# Side-chain substitutions in a nanobody against a DUF6429 protein

The target was a bacterial DUF6429 domain-containing protein. Its site spanned loops, strands and helices, mixing nonpolar surface with charged side chains and exposed backbone.

Target sequence: MRCDEDKVNDAVLALLMLTAHEEGEFAARAWKGHDWDVLNRLHEKGFIGDPVSKAKSVLLTPAGLAKGRKLFEELFAKPS

Starting nanobody (VHH) sequence: QVQLQESGGGLVQPGGSLRLSCAASGFPVSSYSMSWVRQAPGEGREWVSSIGPGDGATWYADSVKGRFTIARDNVKNTLYLLMDSLKSDDTAVYYCAKLENDEYWNYRFYWGQGTQVTVSS

Predicted starting complex, target first:
């Protein structure tokens, strides 16, 4: 299936917000239930920590958390 | 031992420029995600910018995009924040932060002591 990788990256980053936990002021963790190629691209872009690890979750970096929250609002939140 | 020391803050007029520095020791800045975070009086801390390990891809909060530039010098082991077109809203203590990720469940931020930036006419 041909797709716009940037849009897929955005969608997955936004969906990571649904499982954000151990949320601190500038970082959080989220569960890894997504395509490996997308997770690797998000890591290369600095939005998440290395998805290749023993943990069932990935780190959302400060940049990833900030962008993920914005994308979640744009894609899923009702307009005020 | 991880140490971060910010400098370069000061008083500047709106529209002015400053360069902040963060001297790091105990680790190479190129190996970790490094960030600038700021805290205005009476407010929570706000993420400003990050630079990734390795290739050094950069990210900015919308409030500073196009005006601030994050950079690092791997030889001097120093992180920079170049601030242009400063506004009164940029007044804050600016902190350099290192994000360390434990492969299991934990992460930790290491912070400097901060440097004051005041934008006032």
């Amino acid at each position: 299936m041909r797709c716009d990788e940037d849009k897929v990256n955005d969608a997955v980053l936004a969906l990571l917000m649904l499982t954000a936990h151990e949320e601190g002021e500038f970082a959080a963790r989220a569960w890894k239930g997504h395509d490996w190629d997308v997770l690797n691209r998000l890591h290369e872009k600095g939005f998440i920590g290395d998805p290749v690890s023993k943990a069932k979750s990935v780190l959302l970096t400060p940049a990833g958390l900030a962008k993920g929250r914005k994308l979640f609002e744009e894609l899923f939140a009702k307009p005020s | 031992q991880v140490q971060l020391q910010e400098s370069g803050g000061g008083l500047v007029q709106p529209g002015g420029s400053l360069r902040l520095s963060c001297a790091a020791s105990g680790f190479p800045v190129s190996s970790y995600s490094m960030s600038w975070v700021r805290q205005a009086p009476g407010e929570g801390r706000e993420w400003v910018s990050s630079i990734g390990p390795g290739d050094g891809a950069t990210w900015y909060a919308d409030s500073v995009k196009g005006r601030f530039t994050i950079a690092r010098d791997n030889v001097k082991n120093t992180l920079y924040l170049l601030m242009d077109s400063l506004k009164s809203d940029d007044t804050a203590v600016y902190y350099c932060a290192k994000l360390e990720n434990d492969e299991y469940w934990n992460y930790r931020f290491y912070w400097g002591q901060g440097t004051q930036v005041t934008v006032s006419s």

Residues are numbered sequentially along each chain, not by an antibody scheme. All structures and binding outcomes were predicted from models rather than measured.

Initially, the binder's framework residues V37, R45, W47 and W111 gathered around target F26. CDR2 met target K45, F47 and A63, while CDR3 lay across target A27, R29 and L59. Each variant was made from the incumbent, the best binder design up to that point.

## 1. Position 105

Under W to G at position 105, predicted affinity hardly moved, and the starting design remained the incumbent. This CDR3 tryptophan had only grazed target R29. Glycine formed a backbone hydrogen bond to that residue, and binder E103 gained one to target K54, while binder Y107 lost contact with target A28. The large indole ring apparently contributed little.

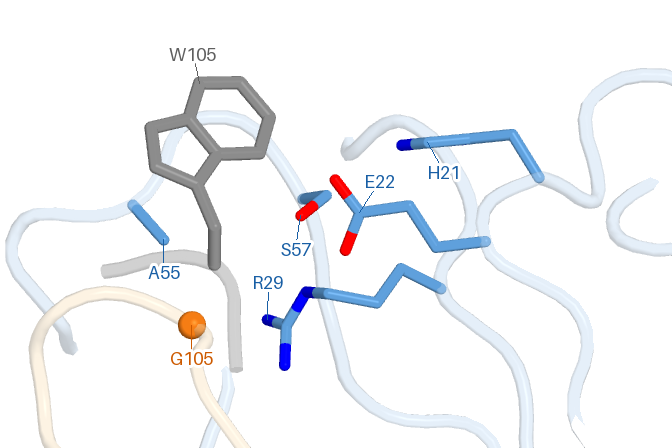
W to G at position 105, with the old residue in gray, the new in orange, and target residues including R29, A55 and S57 in blue. Here and below, any dashes link polar atoms that lie close in one sampled model; the description keeps to bonds found in a majority of the models.

## 2. Positions 101, 103 and 107

Combining N to W at position 101, E to D at position 103 and Y to Q at position 107 was predicted to reduce affinity, and the variant was discarded. Binder N101 had hydrogen-bonded to target R29, and binder Y107 to the backbone of target E22, G24 and A27. Disturbing these CDR3 contacts may have been costly, but no reliable model of the complex emerged to show it.

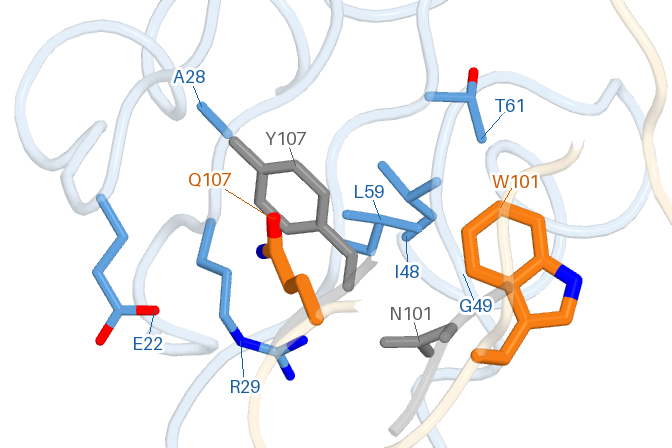
Y to Q at position 107 and N to W at position 101, near target E22, R29 and L59.

## 3. Positions 105 and 107

With W to Q at position 105 and Y to W at position 107 in place, predicted binding rose, and this variant became the incumbent. Glutamine hydrogen-bonded to the backbone of target D50 and L59, rested against target V58 and made a backbone hydrogen bond to target R29. Binder E103 also gained a salt bridge and a backbone hydrogen bond with target K54.

Tryptophan at 107 still covered target A27, A28 and L59 but lacked tyrosine's hydrogen bonds, and binder N101 lost its bond to target R29. Glutamine, whose amide can both donate to and accept from exposed backbone, seemed the likelier source of the gain, although it was not tested alone.

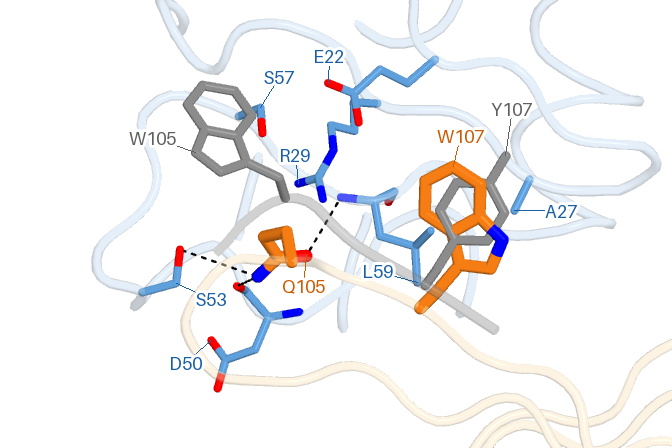
Y to W at position 107 and W to Q at position 105, with target A27, R29, D50 and L59.

## 4. Positions 28, 55 and 107

After P to T at position 28, D to S at position 55 and W to Y at position 107, the modelled interaction was essentially undisturbed, so the incumbent stayed. Position 28 in CDR1 made no lasting contact either way, and the CDR2 serine merely brushed target E44. Tyrosine regained its hydrogen bonds but did not cover target A28, suggesting that the two aromatic residues served about equally well.

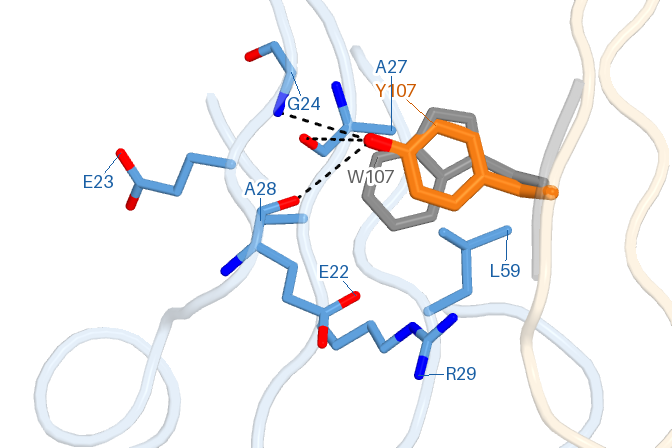
W to Y at position 107, beside target E22, G24, A27 and L59.

## 5. Position 105

The prediction for Q to Y at position 105 was a probable loss of affinity, and glutamine was kept. The variant could not be placed reliably on the target. A rigid ring presumably could not reproduce the amide's bonds to the backbone of target D50 and L59.

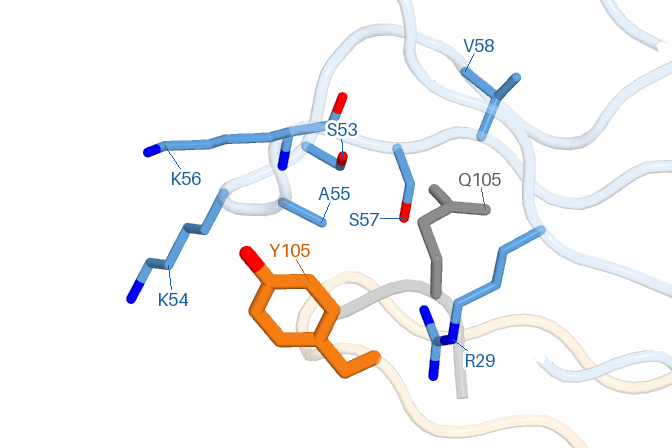
Q to Y at position 105, laid onto the earlier design's pose near target R29, S53 and V58.

## 6. Positions 101, 104 and 107

Relative to the incumbent, N to I at position 101, Y to D at position 104 and W to Y at position 107 gave about the same predicted binding and were not adopted. Isoleucine, like asparagine, lay against target L59, and tyrosine at 107 covered target A27 and L59. Aspartate preserved the backbone hydrogen bond to target R29, but binder positions 103 and 104 both lost their hold on target K54. Gains and losses may have cancelled.

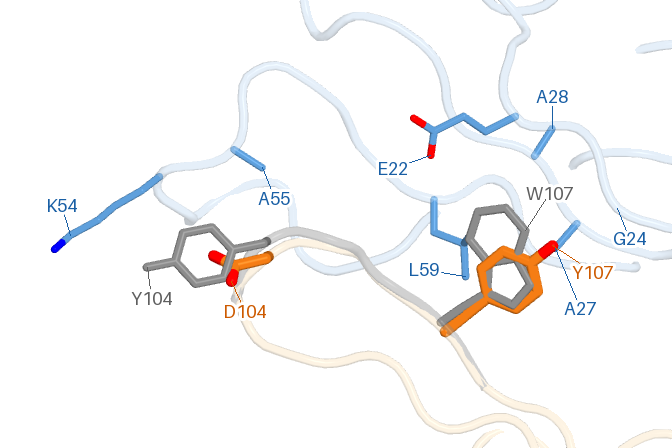
W to Y at position 107 and Y to D at position 104, with target A27, K54 and L59.

## 7. Position 104

Under Y to D at position 104 alone, computed affinity moved downward, and tyrosine stayed. Its ring had leaned on target K54, offering a surface that short aspartate could not supply. The new complex was uncertain, but the result suggested that the companion substitutions in variant 6 had offset a penalty.

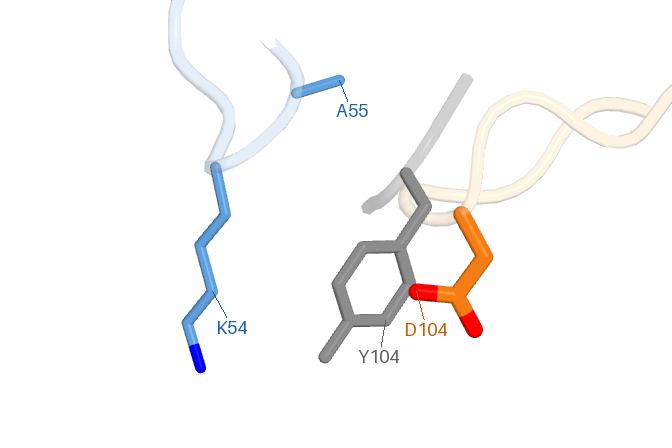
Y to D at position 104, next to target K54 and A55.

## 8. Positions 101, 106 and 109

Together, N to S at position 101, N to D at position 106 and F to Q at position 109 were predicted to reduce affinity greatly, and were rejected. Binder N101 had touched target L59, binder N106 had hydrogen-bonded to target R29, and binder F109 had nestled against target F26, A27 and P62. Making that nonpolar contact polar was a plausible cause, though no dependable structure supported this and the effects were inseparable.

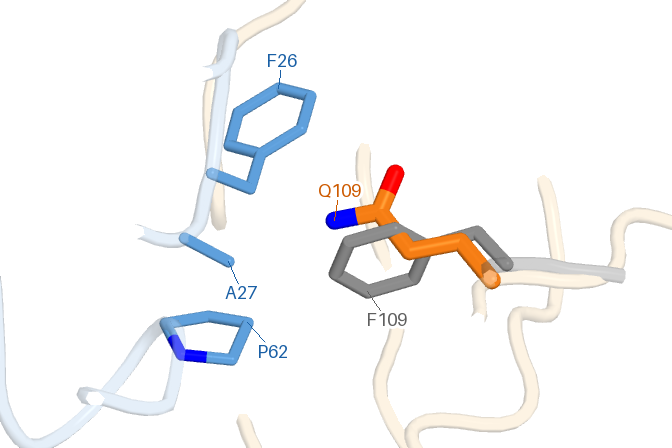
F to Q at position 109, laid onto the earlier design's pose beside target F26, A27 and P62.

## 9. Position 105

With Q to R at position 105 in place, predicted binding fell sharply, and the incumbent stood. No trustworthy arrangement of the complex was found. Arginine is longer than glutamine and positively charged, so it may have fitted poorly against the target backbone or been repelled by target R29.

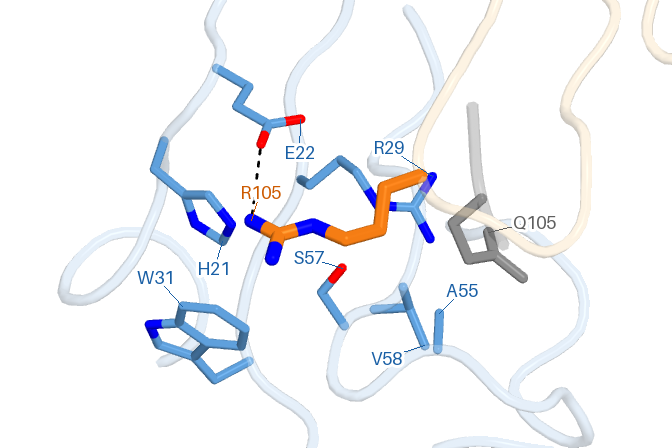
Q to R at position 105, among target R29, W31, S57 and V58.

## 10. Positions 59, 107 and 109

Owing to W to A at position 59, W to L at position 107 and F to E at position 109, the modelled interaction was undermined, and none was kept. The aromatic rings removed had covered target F47 and A63, target A27 and L59, and target F26 and P62, respectively. Lost nonpolar packing was a reasonable inference, although the variant's position on the target remained unresolved.

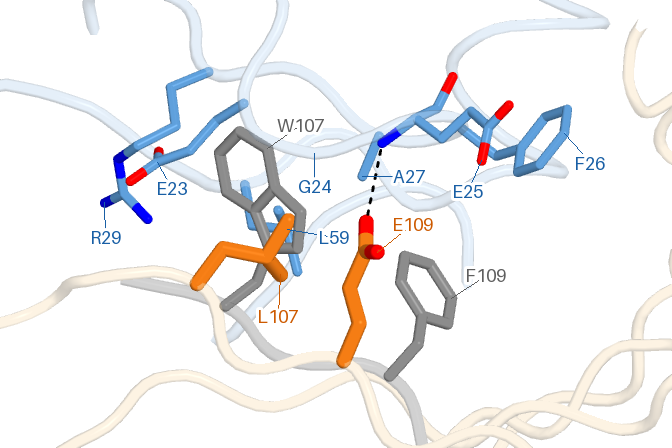
W to L at position 107 and F to E at position 109, near target F26, A27 and L59.

## 11. Position 103

For E to W at position 103, the prediction was probably weaker binding, so glutamate remained. It had engaged target K54 through packing, a backbone hydrogen bond and a salt bridge. The new contacts could not be established, but neutral tryptophan could not pair with lysine's charge, which may explain the loss.

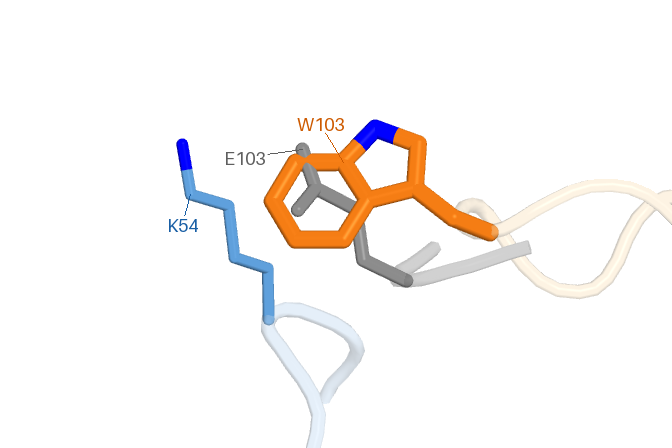
E to W at position 103, beside target K54.

## 12. Positions 35, 101 and 107

Relative to the incumbent, a variant with S to E at position 35, N to I at position 101 and W to Y at position 107 was expected to bind better, and replaced it. In CDR1, serine had scarcely reached target P62, whereas the longer glutamate packed against it. Isoleucine gave target L59 a nonpolar partner, and tyrosine maintained contact with target A27 and L59. Variant 6 had shared both CDR3 substitutions, so its different outcome could reflect its lack of binder E35, its loss of binder Y104, or both.

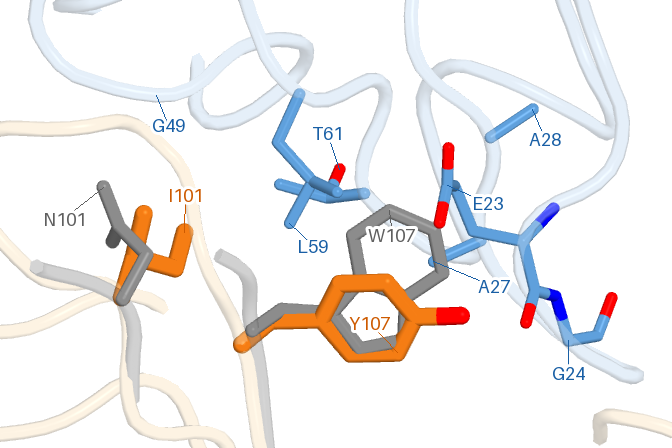
W to Y at position 107 and N to I at position 101, with target A27, L59 and T61.

## 13. Position 107

Under Y to H at position 107, predicted affinity declined, and tyrosine was retained. Both rings touched target A27 and L59, so the contacts did not explain the difference. Smaller, more polar histidine may have covered them less effectively.

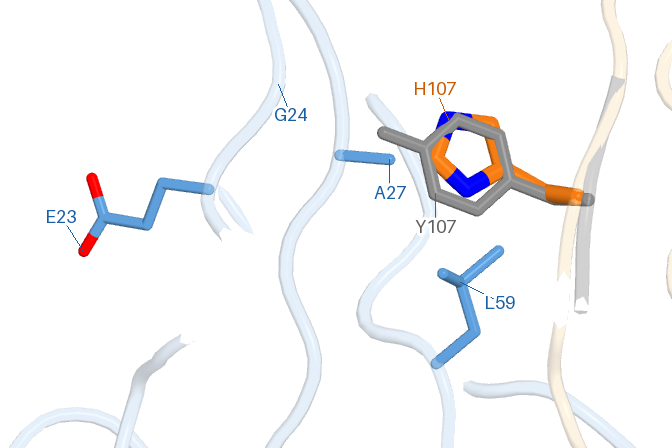
Y to H at position 107, near target G24, A27 and L59.

## 14. Positions 101, 107 and 109

The combination of I to F at position 101, Y to N at position 107 and F to Y at position 109 was computed to be strongly affinity-reducing, and was dropped. The original residues had together covered target F26, A27, L59 and P62. Without a credible model of the complex, crowding at 101, loss of the ring at 107 and burial of a hydroxyl at 109 all remained possible causes.

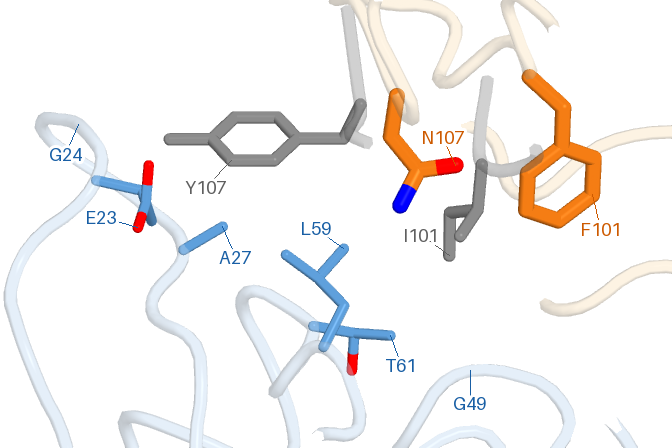
Y to N at position 107 and I to F at position 101, laid onto the earlier design's pose near target A27, L59 and T61.

## 15. Position 59

With W to D at position 59 in place, predicted binding rose, giving a new incumbent. This CDR2 aspartate still touched target F47 and A63 but gave up tryptophan's hydrogen bond to the backbone of target K45. Binder A57 now packed against that lysine. The smaller side chain may have allowed a closer approach, and its negative charge may have suited the target's nearby lysines.

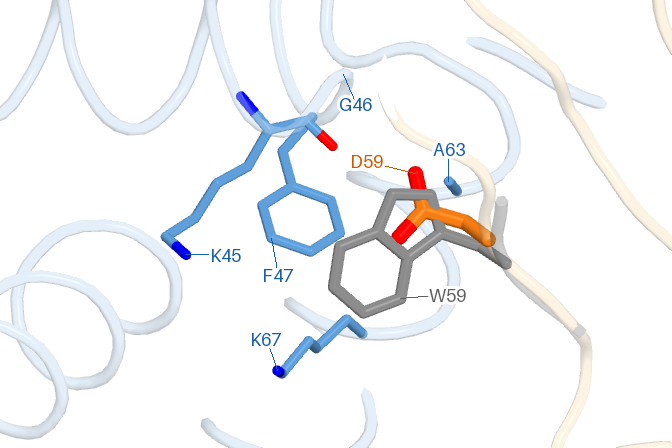
W to D at position 59, with target K45, F47, A63 and K67.

## 16. Positions 57 and 59

Due to A to E at position 57 and D to W at position 59, the modelled interaction weakened, and the incumbent was unchanged. Tryptophan recovered its bond to the backbone of target K45, but glutamate only skimmed that lysine, where alanine had packed. Since this reversed the preceding gain, glutamate was not necessarily at fault.

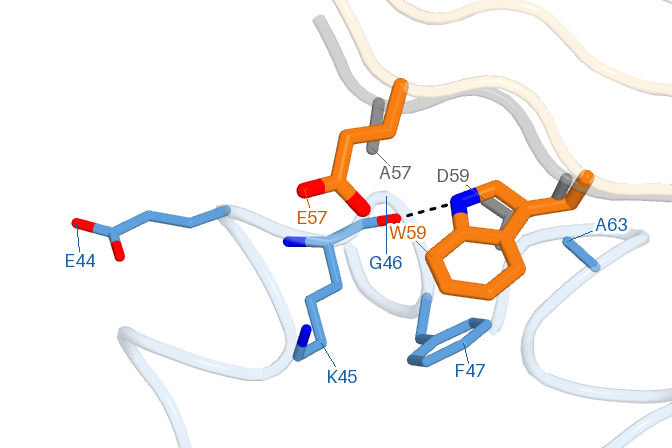
D to W at position 59 and A to E at position 57, near target E44, K45 and F47.

## 17. Positions 33, 52 and 59

The prediction for S to Y at position 33, G to V at position 52 and D to W at position 59 was a probable gain in affinity, and all were carried forward. Neither the CDR1 serine nor the CDR2 glycine had made a stable contact. Tyrosine now lay against target G46 and T61 and hydrogen-bonded to the backbone of target I48. Valine also covered target G46, whose lack of a side chain leaves room for a partner.

Tryptophan again bonded to the backbone of target K45, while binder A57 lost its contact there. Given variant 15, the gain probably came from positions 33 and 52, though neither was tested separately.

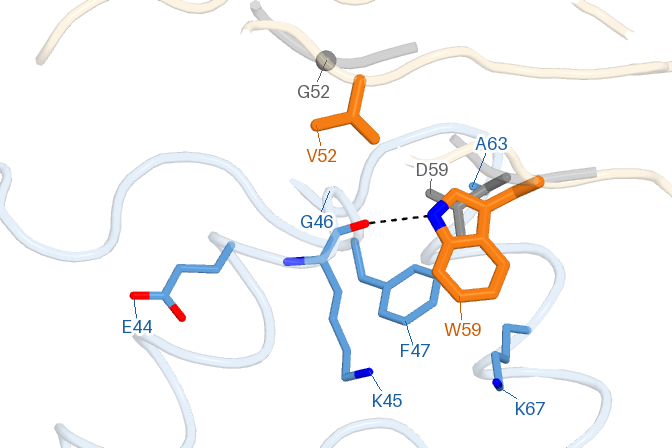
D to W at position 59 and G to V at position 52, beside target K45, G46, F47 and A63.

## What the target wants from a binder

Variant 17 was the best design overall, with far better predicted binding than the start. It differed from the start by carrying Y33, E35, V52, I101 and Q105.

Final sequence: QVQLQESGGGLVQPGGSLRLSCAASGFPVSSYYMEWVRQAPGEGREWVSSIVPGDGATWYADSVKGRFTIARDNVKNTLYLLMDSLKSDDTAVYYCAKLEIDEYQNYRFYWGQGTQVTVSS

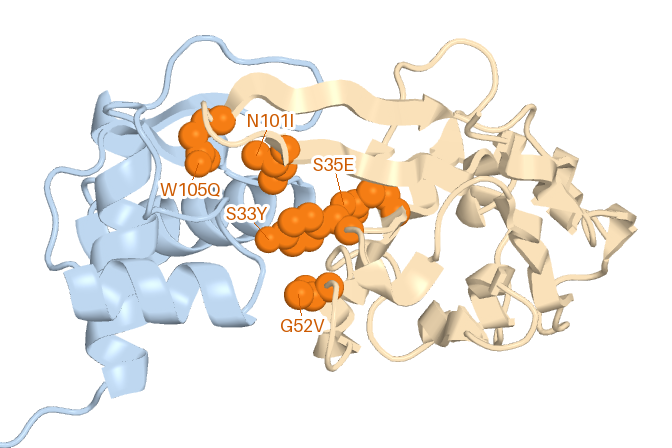
The whole final complex, with the target in pale blue, the binder in pale orange and side chains that differ from the start as orange spheres.

The predictions favored nonpolar cover for target F26 and P62, supplied by binder F109 and the unaltered framework, and for target A27 and L59, supplied by binder I101 and tyrosine or tryptophan at 107. They favored glutamine at 105 to pair with exposed target backbone, and binder Y104 and E103 near target K54, although the E103 salt bridge was absent from the final model. As parts of combinations, they also favored larger side chains at 33, 35 and 52 that reached target G46, T61 and P62. Position 59 accepted aspartate or tryptophan, with aspartate preferred in the only direct comparison.

The predictions disfavored tyrosine or arginine at 105, histidine at 107, tryptophan at 103 and, on its own, aspartate at 104. Every combination that replaced binder F109 also lost predicted affinity, making phenylalanine the cautious choice there.